Designing a minibinder against ZapB

The target was the cell division protein ZapB, from Gammaproteobacteria.

Target sequence: MLDISAISAGLSSMKVAMDIAKGLKDSTTAINDATVNFKIAELLEAMSEVKMHLVEAKDENIELKEKIKELEKALNQKDEVIFRDGYYYLSAPQSGKPEGPFCSHCYSSSNELTLLTEVTGMLRNMGKYKCPSCEQRFGK

Starting binder: VNLKEIGERTEDIIKEVIKNLASIIALFLEELKVRKELKKAKGKKAKKLSKKIKKINKKIDKAIKKFDKVIDKGDDLEDEAIEVEERV

In silico complex, binder last:
């Protein structure tokens, strides 16, 4: 998520540091050592503020990269499945792996492919399939 | 321009500012040291130290100009970020 306020705050801290640096340069021709030392301390403090904004920017970039990964995963899964007869199936089934049916609730809510379990015996009257994750019944 | 590019450019600009600030602080500390030596110096040595201070001041001027250019990049980035937010 982009935070304009954070960018503006970081830019403001950089401008404060610039103003201190310019003021110190103008002062070096005419002032005593105590004044120069005080202004150097101010500049070090301003640099510390700018470093804090670097940490914030790094944290935001990590969050952005993680969000992009999540969106890309969701898009790839959408391309890999088809919806058929009320269930999701792999569009290109692999040998030794089931093509489906997958739980439509788990896929719709969390983009997870959960293979439905076939119910046997008299319990099939309550639905032929059961999701082992959300426990919903399907296929009445 | 997208959010990932704006985020990466923000980090790069802040890193460049920190680098420029560190350089400026080092130059001011060097000048302070030379000014302390100048207080005690006479004749030829005092002239030599005064020339050194002039050279350091020229380096500080260049560093401040560099820093100012990085600030301009920050202003441009802020403008771009505002435009991206307005589209969303």
């Amino acid at each position: 998520m982009l935070d304009i306020s954070a960018i503006s705050a970081g830019l403001s801290s950089m401008k404060v540091a610039m103003d201190i640096a310019k003021g110190l340069k103008d002062s070096t021709t005419a002032i005593n050592d105590a004044t120069v030392n005080f202004k150097i301390a101010e500049l070090l403090e301003a640099m510390s503020e700018v470093k804090m904004h670097l940490v914030e920017a790094k944290d935001e970039n990590i969050e952005l990269k993680e969000k992009i990964k999540e969106l890309e995963k969701a898009l790839n899964q959408k391309d890999e499945v088809i919806f058929r007869d009320g269930y999701y199936y792999l569009s290109a089934p692999q040998s030794g792996k089931p093509e489906g049916p997958f739980c439509s609730h788990c896929y719709s809510s969390s983009n997870e492919l959960t293979l439905l379990t076939e119910v046997t015996g008299m319990l099939r009257n309550m639905g032929k399939y059961k999701c082992p994750s959300c426990e919903q019944r399907f296929g009445k | 321009v997208n959010l990932k590019e704006i985020g990466e450019r923000t980090e790069d600009i802040i890193k460049e500012v920190i680098k420029n600030l560190a350089s400026i602080i080092a130059l001011f500390l060097e000048e302070l040291k030379v000014r302390k030596e100048l207080k005690k110096a006479k004749g030829k040595k005092a002239k030599k130290l005064s020339k050194k201070i002039k050279k350091i001041n020229k380096k500080i001027d260049k560093a401040i100009k560099k820093f100012d250019k990085v600030i301009d990049k920050g202003d441009d980035l802020e403008d771009e970020a505002i435009e991206v937010e307005e589209r969303v």

All structures and binding outcomes here were predicted by computer, and none was measured.

Round 1. Consider Glu11 to Asn and Ile25 to Val in the starting binder, the first reference. Glu11 lay against the target's Lys58 and hydrogen-bonded to Asn61, while Ile25 met the target's Leu43, Leu44 and Met47. Predicted affinity was lowered. Asn11 turned to the target's Leu54 and Val55, and Val25 traded Met47 for Leu71. The binder's Gly7 also lost a backbone hydrogen bond to the target's Asn61, so the shorter side chains may have let the helix slip.

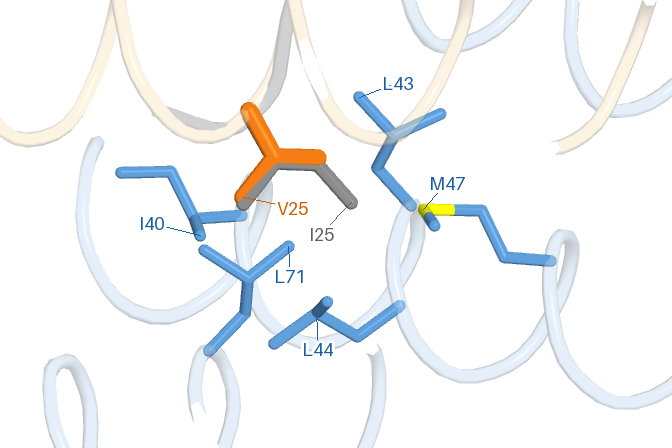
Ile25 to Val near the target's Leu43, Leu44, Met47 and Leu71, with the old binder laid onto the new pose (old side chain gray, new one orange, target residues blue). Here and below, any dashes link polar atoms that lie close in one sampled model; the description keeps to bonds found in a majority of the models.

Round 2. Glu31, which grazed the target's Thr28, was changed to Arg, and Glu85, which rested against the target's Ile4, to Ile. Here's what that did: it raised predicted affinity, and this design became the reference. Arg31 hydrogen-bonded to the target's backbone at Leu24 and Lys25, and Ile85 kept the Ile4 contact. Arginine can donate bonds to backbone carbonyls, and isoleucine suits a nonpolar neighbor, so either could have contributed.

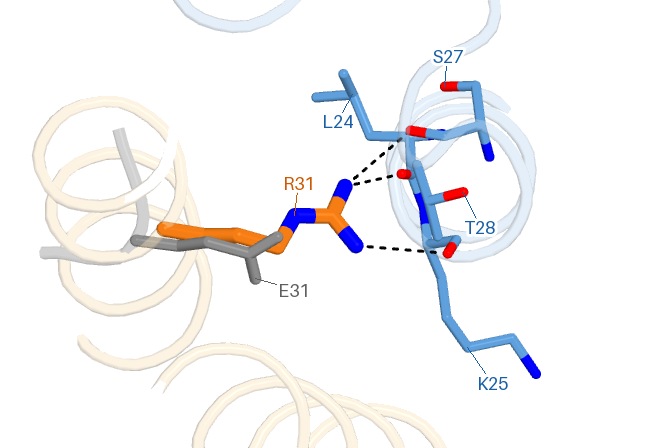
Glu31 to Arg beside the target's Leu24, Lys25, Ser27 and Thr28.

Round 3. The replacements were Ile64 to Lys and Phe67 to Tyr. Ile64 touched the target's Met18, Ala21, Lys22 and Lys25, and Phe67 its Met14, Ala17 and Met18. The change badly hurt predicted binding, and no reliable complex emerged. A positive charge among methionine and lysine side chains was a plausible cause, though the tyrosine's hydroxyl may have added to the cost.

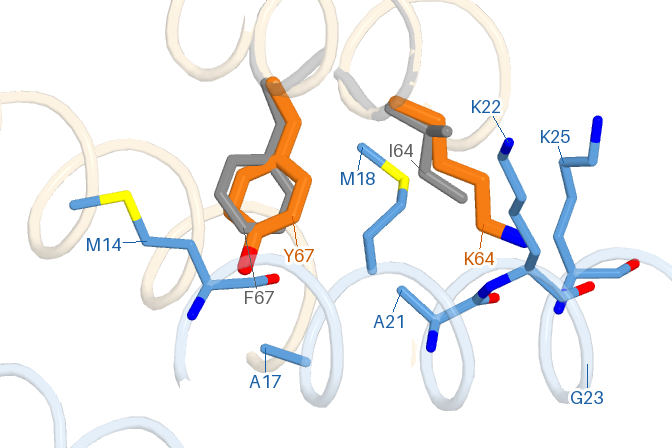
Ile64 to Lys and Phe67 to Tyr, laid onto the earlier pose, near the target's Met14, Met18, Lys22 and Lys25.

Round 4. Val17 sat against the target's Met14, and Ile18 against its Val50, Lys51 and Leu54. For Val17 to Ile with Ile18 to Asn, predicted binding was far lower, and the binder could not be placed with confidence. Asn18 looked the likelier problem, since a polar amide is poorly suited to burial against valine and leucine.

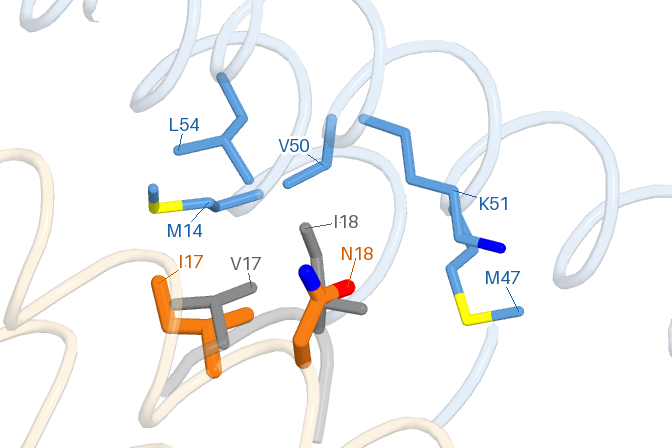
Val17 to Ile and Ile18 to Asn, laid onto the earlier pose, near the target's Met14, Val50, Lys51 and Leu54.

Round 5. Next came Val17 to Met and Ile60 to Asn, at positions that touched the target's Met14 and Lys25, respectively. Relative to the reference, computed affinity fell. The binder settled in a different pose, with Met17 against the target's Met47 and Leu54, and Asn60 hydrogen-bonded to its Asn61. Extra length at 17 or the loss of a nonpolar side chain at 60 may have disfavored the original fit.

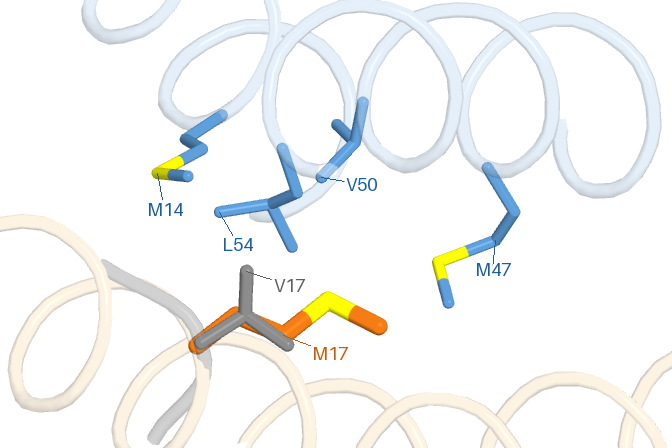
Val17 to Met near the target's Met14, Met47, Val50 and Leu54, with the old binder laid onto the new pose.

Round 6. Leu3 contacted the target's Leu2 and Leu64, and Ile60 leaned on its Lys25. Here's what Leu3 to Val and Ile60 to Met did: they sharply lowered predicted affinity, leaving no trustworthy pose. Both replacements kept their positions nonpolar, and the contacts did not explain so large a drop.

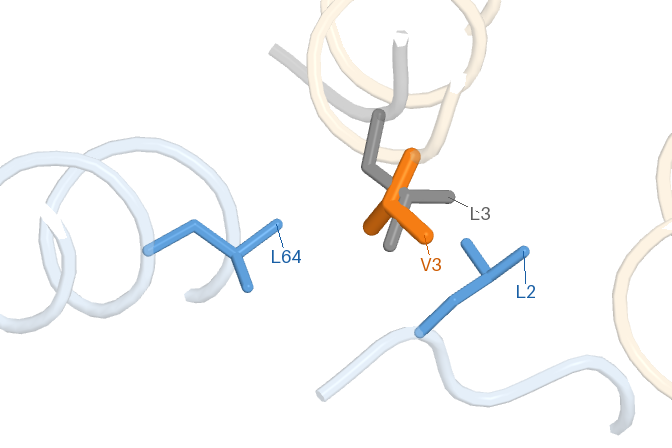
Leu3 to Val beside the target's Leu2 and Leu64.

Round 7. This round paired Lys15 to Leu with Phe28 to Tyr. The binder's Lys15 lay along the target's Leu54, and Phe28 nestled among the target's Ala21, Leu24, Lys25, Ile40 and Leu43. The change hurt predicted binding. Leu15 only brushed Leu54. Tyr28 hydrogen-bonded to the target's backbone at Ala21 and Lys25, while the binder's Arg31 lost its own bond to Lys25. The hydroxyl may have competed with the arginine for that backbone.

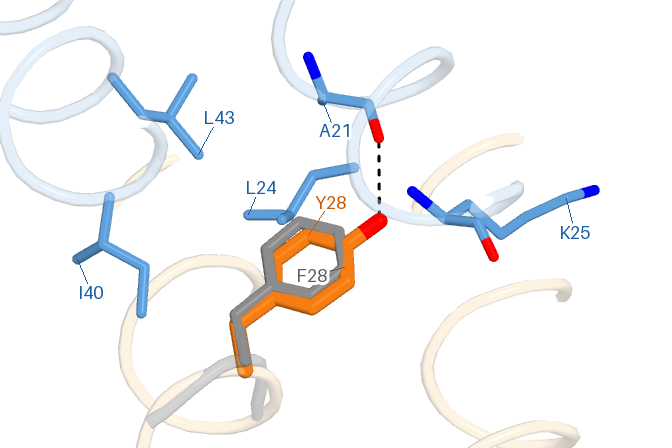
Phe28 to Tyr among the target's Ala21, Leu24, Lys25, Ile40 and Leu43.

Round 8. Phe28 to Tyr was tried in the same pocket alongside Ile71 to Val, where the isoleucine touched the target's Met14, Lys15 and Met18. For this pair, modelled binding was much lower. Tyr28 made the same backbone bonds but left the target's Leu43, and the binder's Arg31 lost its bonds to the target's Leu24 and Lys25. Val71 no longer reached Met14. Thinner packing probably compounded the disturbance around the hydroxyl.

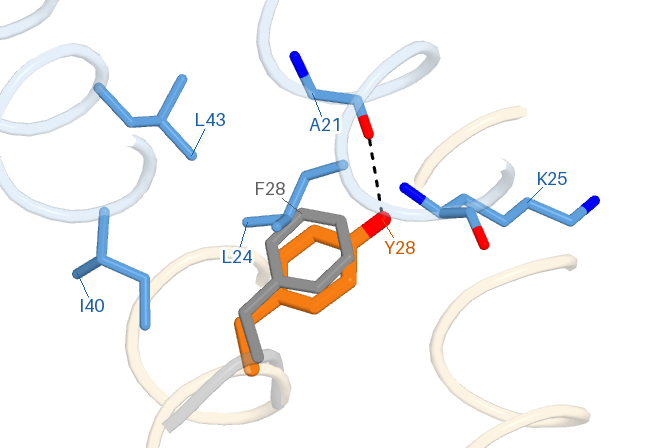
Phe28 to Tyr with the target's Ala21, Leu24, Lys25, Ile40 and Leu43.

Round 9. Consider Ile25 to Phe and Arg31 to Glu. Ile25 fitted against the target's Leu43, Leu44 and Met47, and Arg31 bonded to the target's backbone at Leu24 and Lys25. Predicted affinity was greatly lowered, with no dependable binding mode. Glutamate could not donate those bonds, but the starting binder had docked with Glu31, so crowding by the phenylalanine ring was also a suspect.

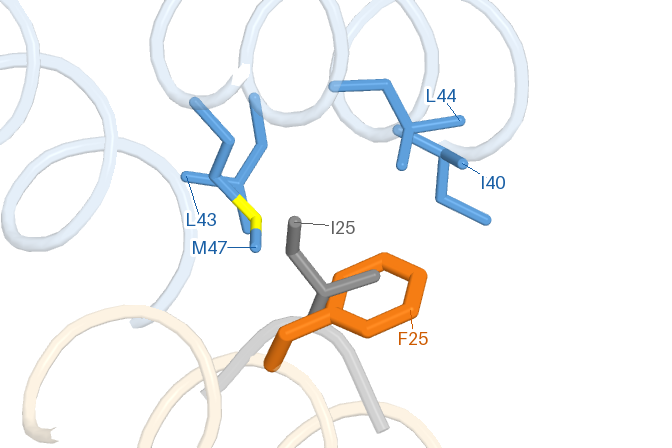
Ile25 to Phe near the target's Ile40, Leu43, Leu44 and Met47.

Round 10. The binder's Lys15 lay beside the target's Leu54, and its Ile24 just reached the target's Ala21. Here's what Lys15 to Asp and Ile24 to Trp did: they cut predicted affinity steeply and left the binder's position uncertain. Aspartate lacks lysine's long carbon stem and favors helices less, while tryptophan may have been too bulky for the gap.

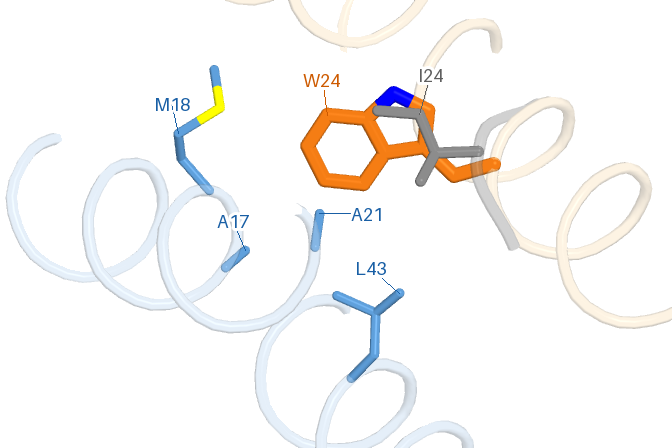
Ile24 to Trp near the target's Ala17, Met18, Ala21 and Leu43.

Round 11. Thr10 to Gln, at a contact with the target's Ile7, was combined with Ile64 to Lys, at the patch running from the target's Met18 to Lys25. The change severely hurt computed binding, and no convincing complex formed. Lys64 had now accompanied this result with different partners, strengthening the inference that a positive charge was unwelcome beside the target's Lys22 and Lys25.

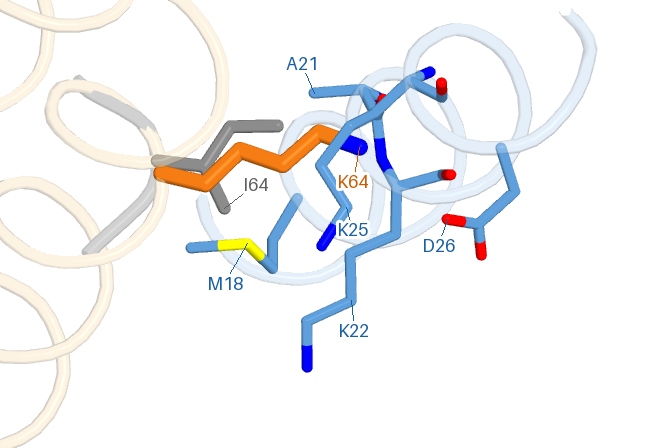
Ile64 to Lys, laid onto the earlier pose, near the target's Met18, Ala21, Lys22 and Lys25.

Round 12. Glu11 touched the target's Leu54, Ala57 and Lys58 and bonded to Asn61, while Lys36 rested against the target's Asp33. For Glu11 to Arg with Lys36 to Asn, predicted binding was lower. Asn36 hydrogen-bonded to Asp33, but Arg11 kept only Ala57, and the binder's Gly7 also let go of Asn61. Reversing the charge near the target's Lys58 may have loosened this end of the helix.

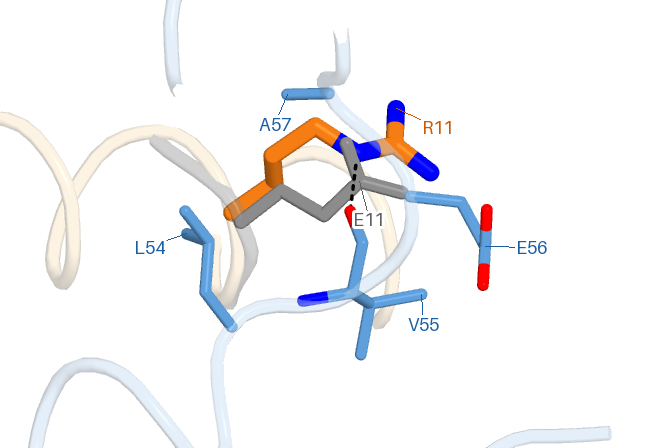
Glu11 to Arg near the target's Leu54 and Ala57, with the old binder laid onto the new pose.

Round 13. Here Phe28 to Tyr, in the pocket lined by the target's Leu24, Ile40 and Leu43, came with Ala81 to Gln, at a contact with the target's Ile4. Relative to the reference, expected affinity fell a long way. Tyr28 turned up at the target's Asn61, and Gln81 at its Ile40 and Leu44, far from their former partners. Adding polar groups at these nonpolar contacts apparently favored a different placement.

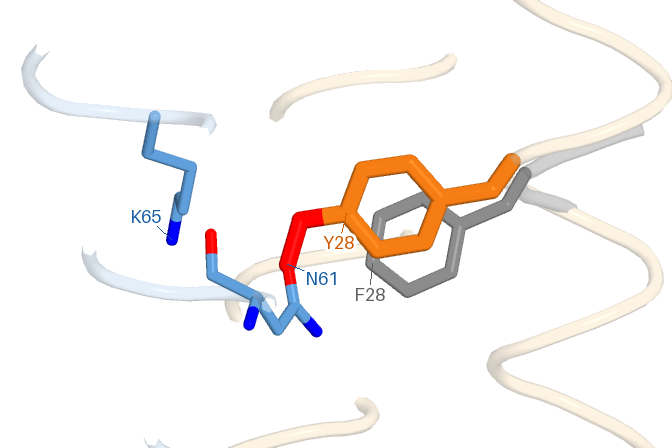
Phe28 to Tyr near the target's Asn61 and Lys65, with the old binder laid onto the new pose.

Round 14. Lys4 made only glancing contact with the target's Leu64, Lys65 and Ile68, and Leu29 touched its Ile40. Here's what Lys4 to Leu and Leu29 to Arg did: they raised predicted affinity, making this design the reference. Leu4 settled against the residues the lysine had skimmed, and Arg29 kept the Ile40 contact. Better nonpolar packing and less positive charge near Lys65 offered a likely explanation, though neither replacement was tested alone.

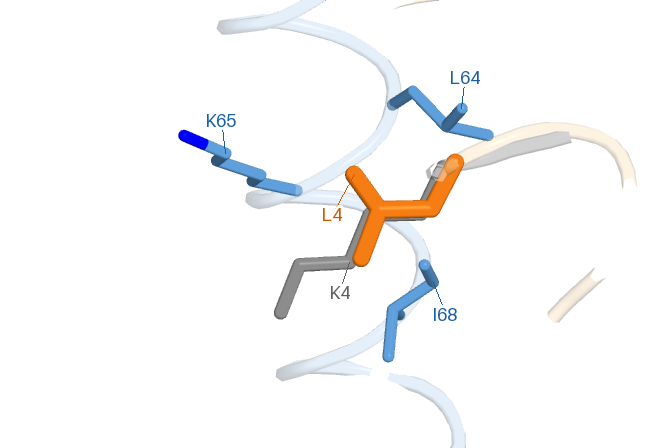
Lys4 to Leu beside the target's Leu64, Lys65 and Ile68.

Round 15. Glu11 to Asn was paired with Phe67 to Tyr. Glu11 spanned the target's Leu54 to Asn61, and Phe67 covered its Ala17 and Met18. The change hurt modelled binding. Asn11 retained only Leu54, probably being too short to keep the Asn61 bond. Tyr67 gave up Ala17 and hydrogen-bonded to the backbone of the target's Met14, which evidently did not make up for the losses.

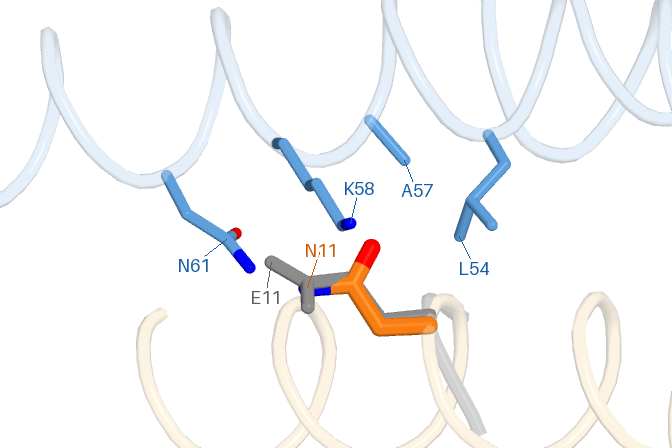
Glu11 to Asn near the target's Leu54, Ala57, Lys58 and Asn61.

Round 16. Glu11 to Asn, at the same site, was next joined by Ala22 to Lys, where the alanine lightly touched the target's Met47. For this pair, predicted binding was lower. Asn11 again held only the target's Leu54. The binder's Lys22 lay against Met47 but brought its charge close to the target's Lys51. That repulsion might have mattered, but the lost Asn61 bond was common to every replacement of Glu11.

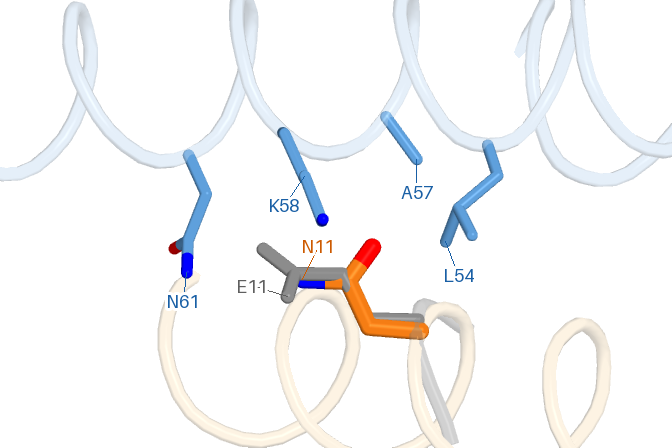
Glu11 to Asn with the target's Leu54, Ala57, Lys58 and Asn61.

Round 17. Consider Ser50 to Glu and Glu80 to Asp, at binder positions with no consistent target contact. Predicted affinity was neither appreciably raised nor lowered, and the reference was kept. The new side chains also stayed clear of the target, which probably explained the tolerance.

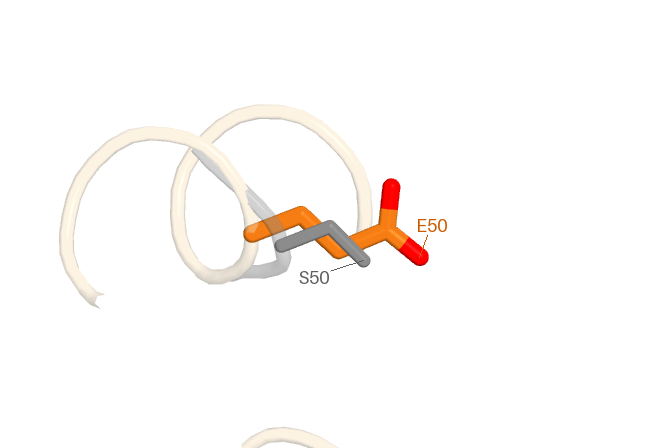
Ser50 to Glu, with no target residue close enough to draw.

Round 18. Ala22 sat at the edge of the target's Met47, and Ile64 met its Met18, Ala21, Lys22 and Lys25. Here's what Ala22 to Lys and Ile64 to Val did: they left computed affinity about the same, so neither was carried forward. The new lysine again touched Met47 close to Lys51, and Val64 kept Met18 and Lys25. Position 64 seemed to tolerate a smaller nonpolar residue, and the result pointed to Asn11 as the main cost in round 16.

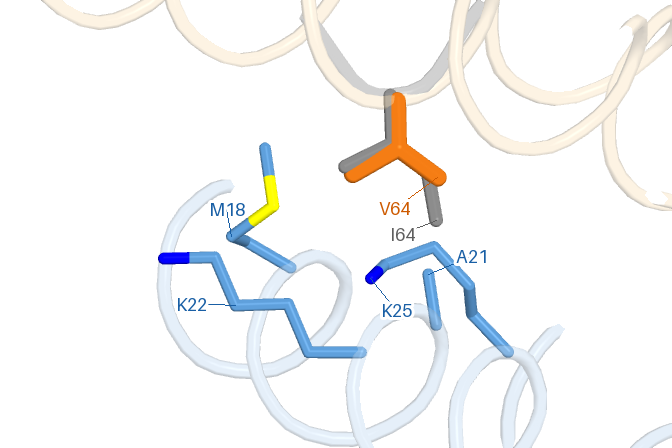
Ile64 to Val beside the target's Met18, Ala21, Lys22 and Lys25.

Round 19. The replacements were Lys39 to Arg and Leu77 to Ser. Lys39 formed a salt bridge with the target's Asp33, and Leu77 scarcely reached its Ile7. The change was roughly neutral for predicted binding, and the reference stood. Arg39 preserved the salt bridge and Ser77 had no regular contact, suggesting that either positive residue served at 39 and that Leu77 had contributed little.

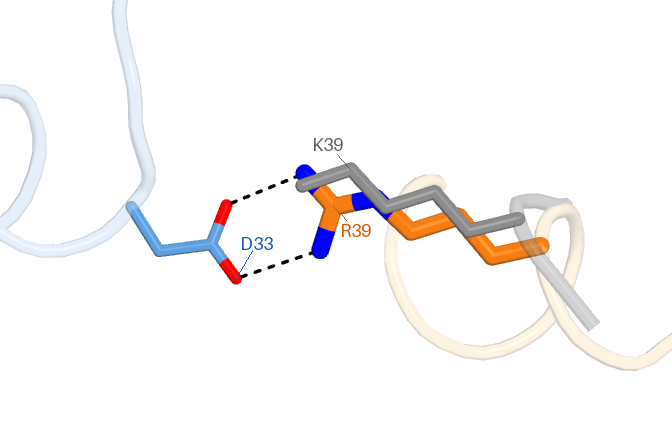
Lys39 to Arg beside the target's Asp33.

The best design overall came from round 14 and carried Lys4 to Leu, Leu29 to Arg, Glu31 to Arg and Glu85 to Ile. It was predicted to bind far better than the starting binder, with a confidently modelled interface.

Final binder: VNLLEIGERTEDIIKEVIKNLASIIALFRERLKVRKELKKAKGKKAKKLSKKIKKINKKIDKAIKKFDKVIDKGDDLEDEAIEVIERV

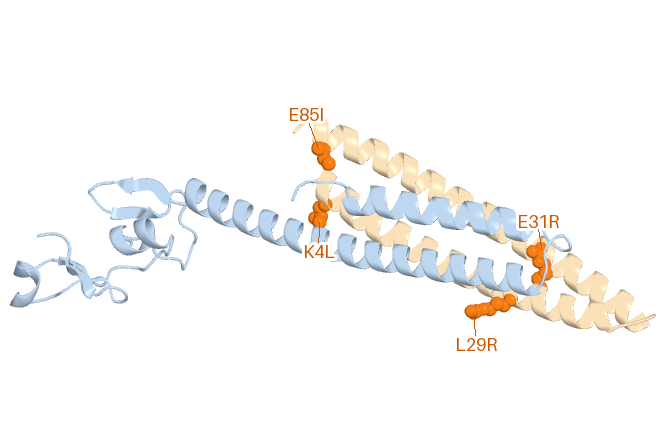
The final complex, with the target pale blue, the binder pale orange and side chains that differ from the start as orange spheres.

Against ZapB, the predictions favored a long, closely fitted nonpolar face. On the binder's first helix, Ile14, Val17, Ile18, Leu21 and Ile25 covered the target's Met14 and its stretch from Leu43 to Leu54, while Phe28 filled the pocket between the target's Leu24, Ile40 and Leu43. On the second helix, Ile60, Ile64, Phe67 and Ile71 followed the target from Lys25 back to Met14. Nonpolar residues also appeared to suit the binder's ends, with Leu4 against the target's Leu64 and Ile68, and Ile85 against its Ile4.

The favored polar residues were Glu11, bonding to the target's Asn61, Arg31, bonding to the target's backbone at Leu24 and Lys25, and a positive residue at 39 facing the target's Asp33. The binder's Asp61 and Asp75 paired with the target's Lys25 and Lys15, respectively, though neither was varied.

Because replacements came in pairs, the cautions are inferences. The predictions most consistently disfavored Lys at binder position 64, Tyr at 28 or 67, and giving up Glu11. Single rounds also argued against Asn at 18 and large rings at 24 or 25. Positions 50, 77 and 80, at or beyond the rim of the interface, looked the safest to vary.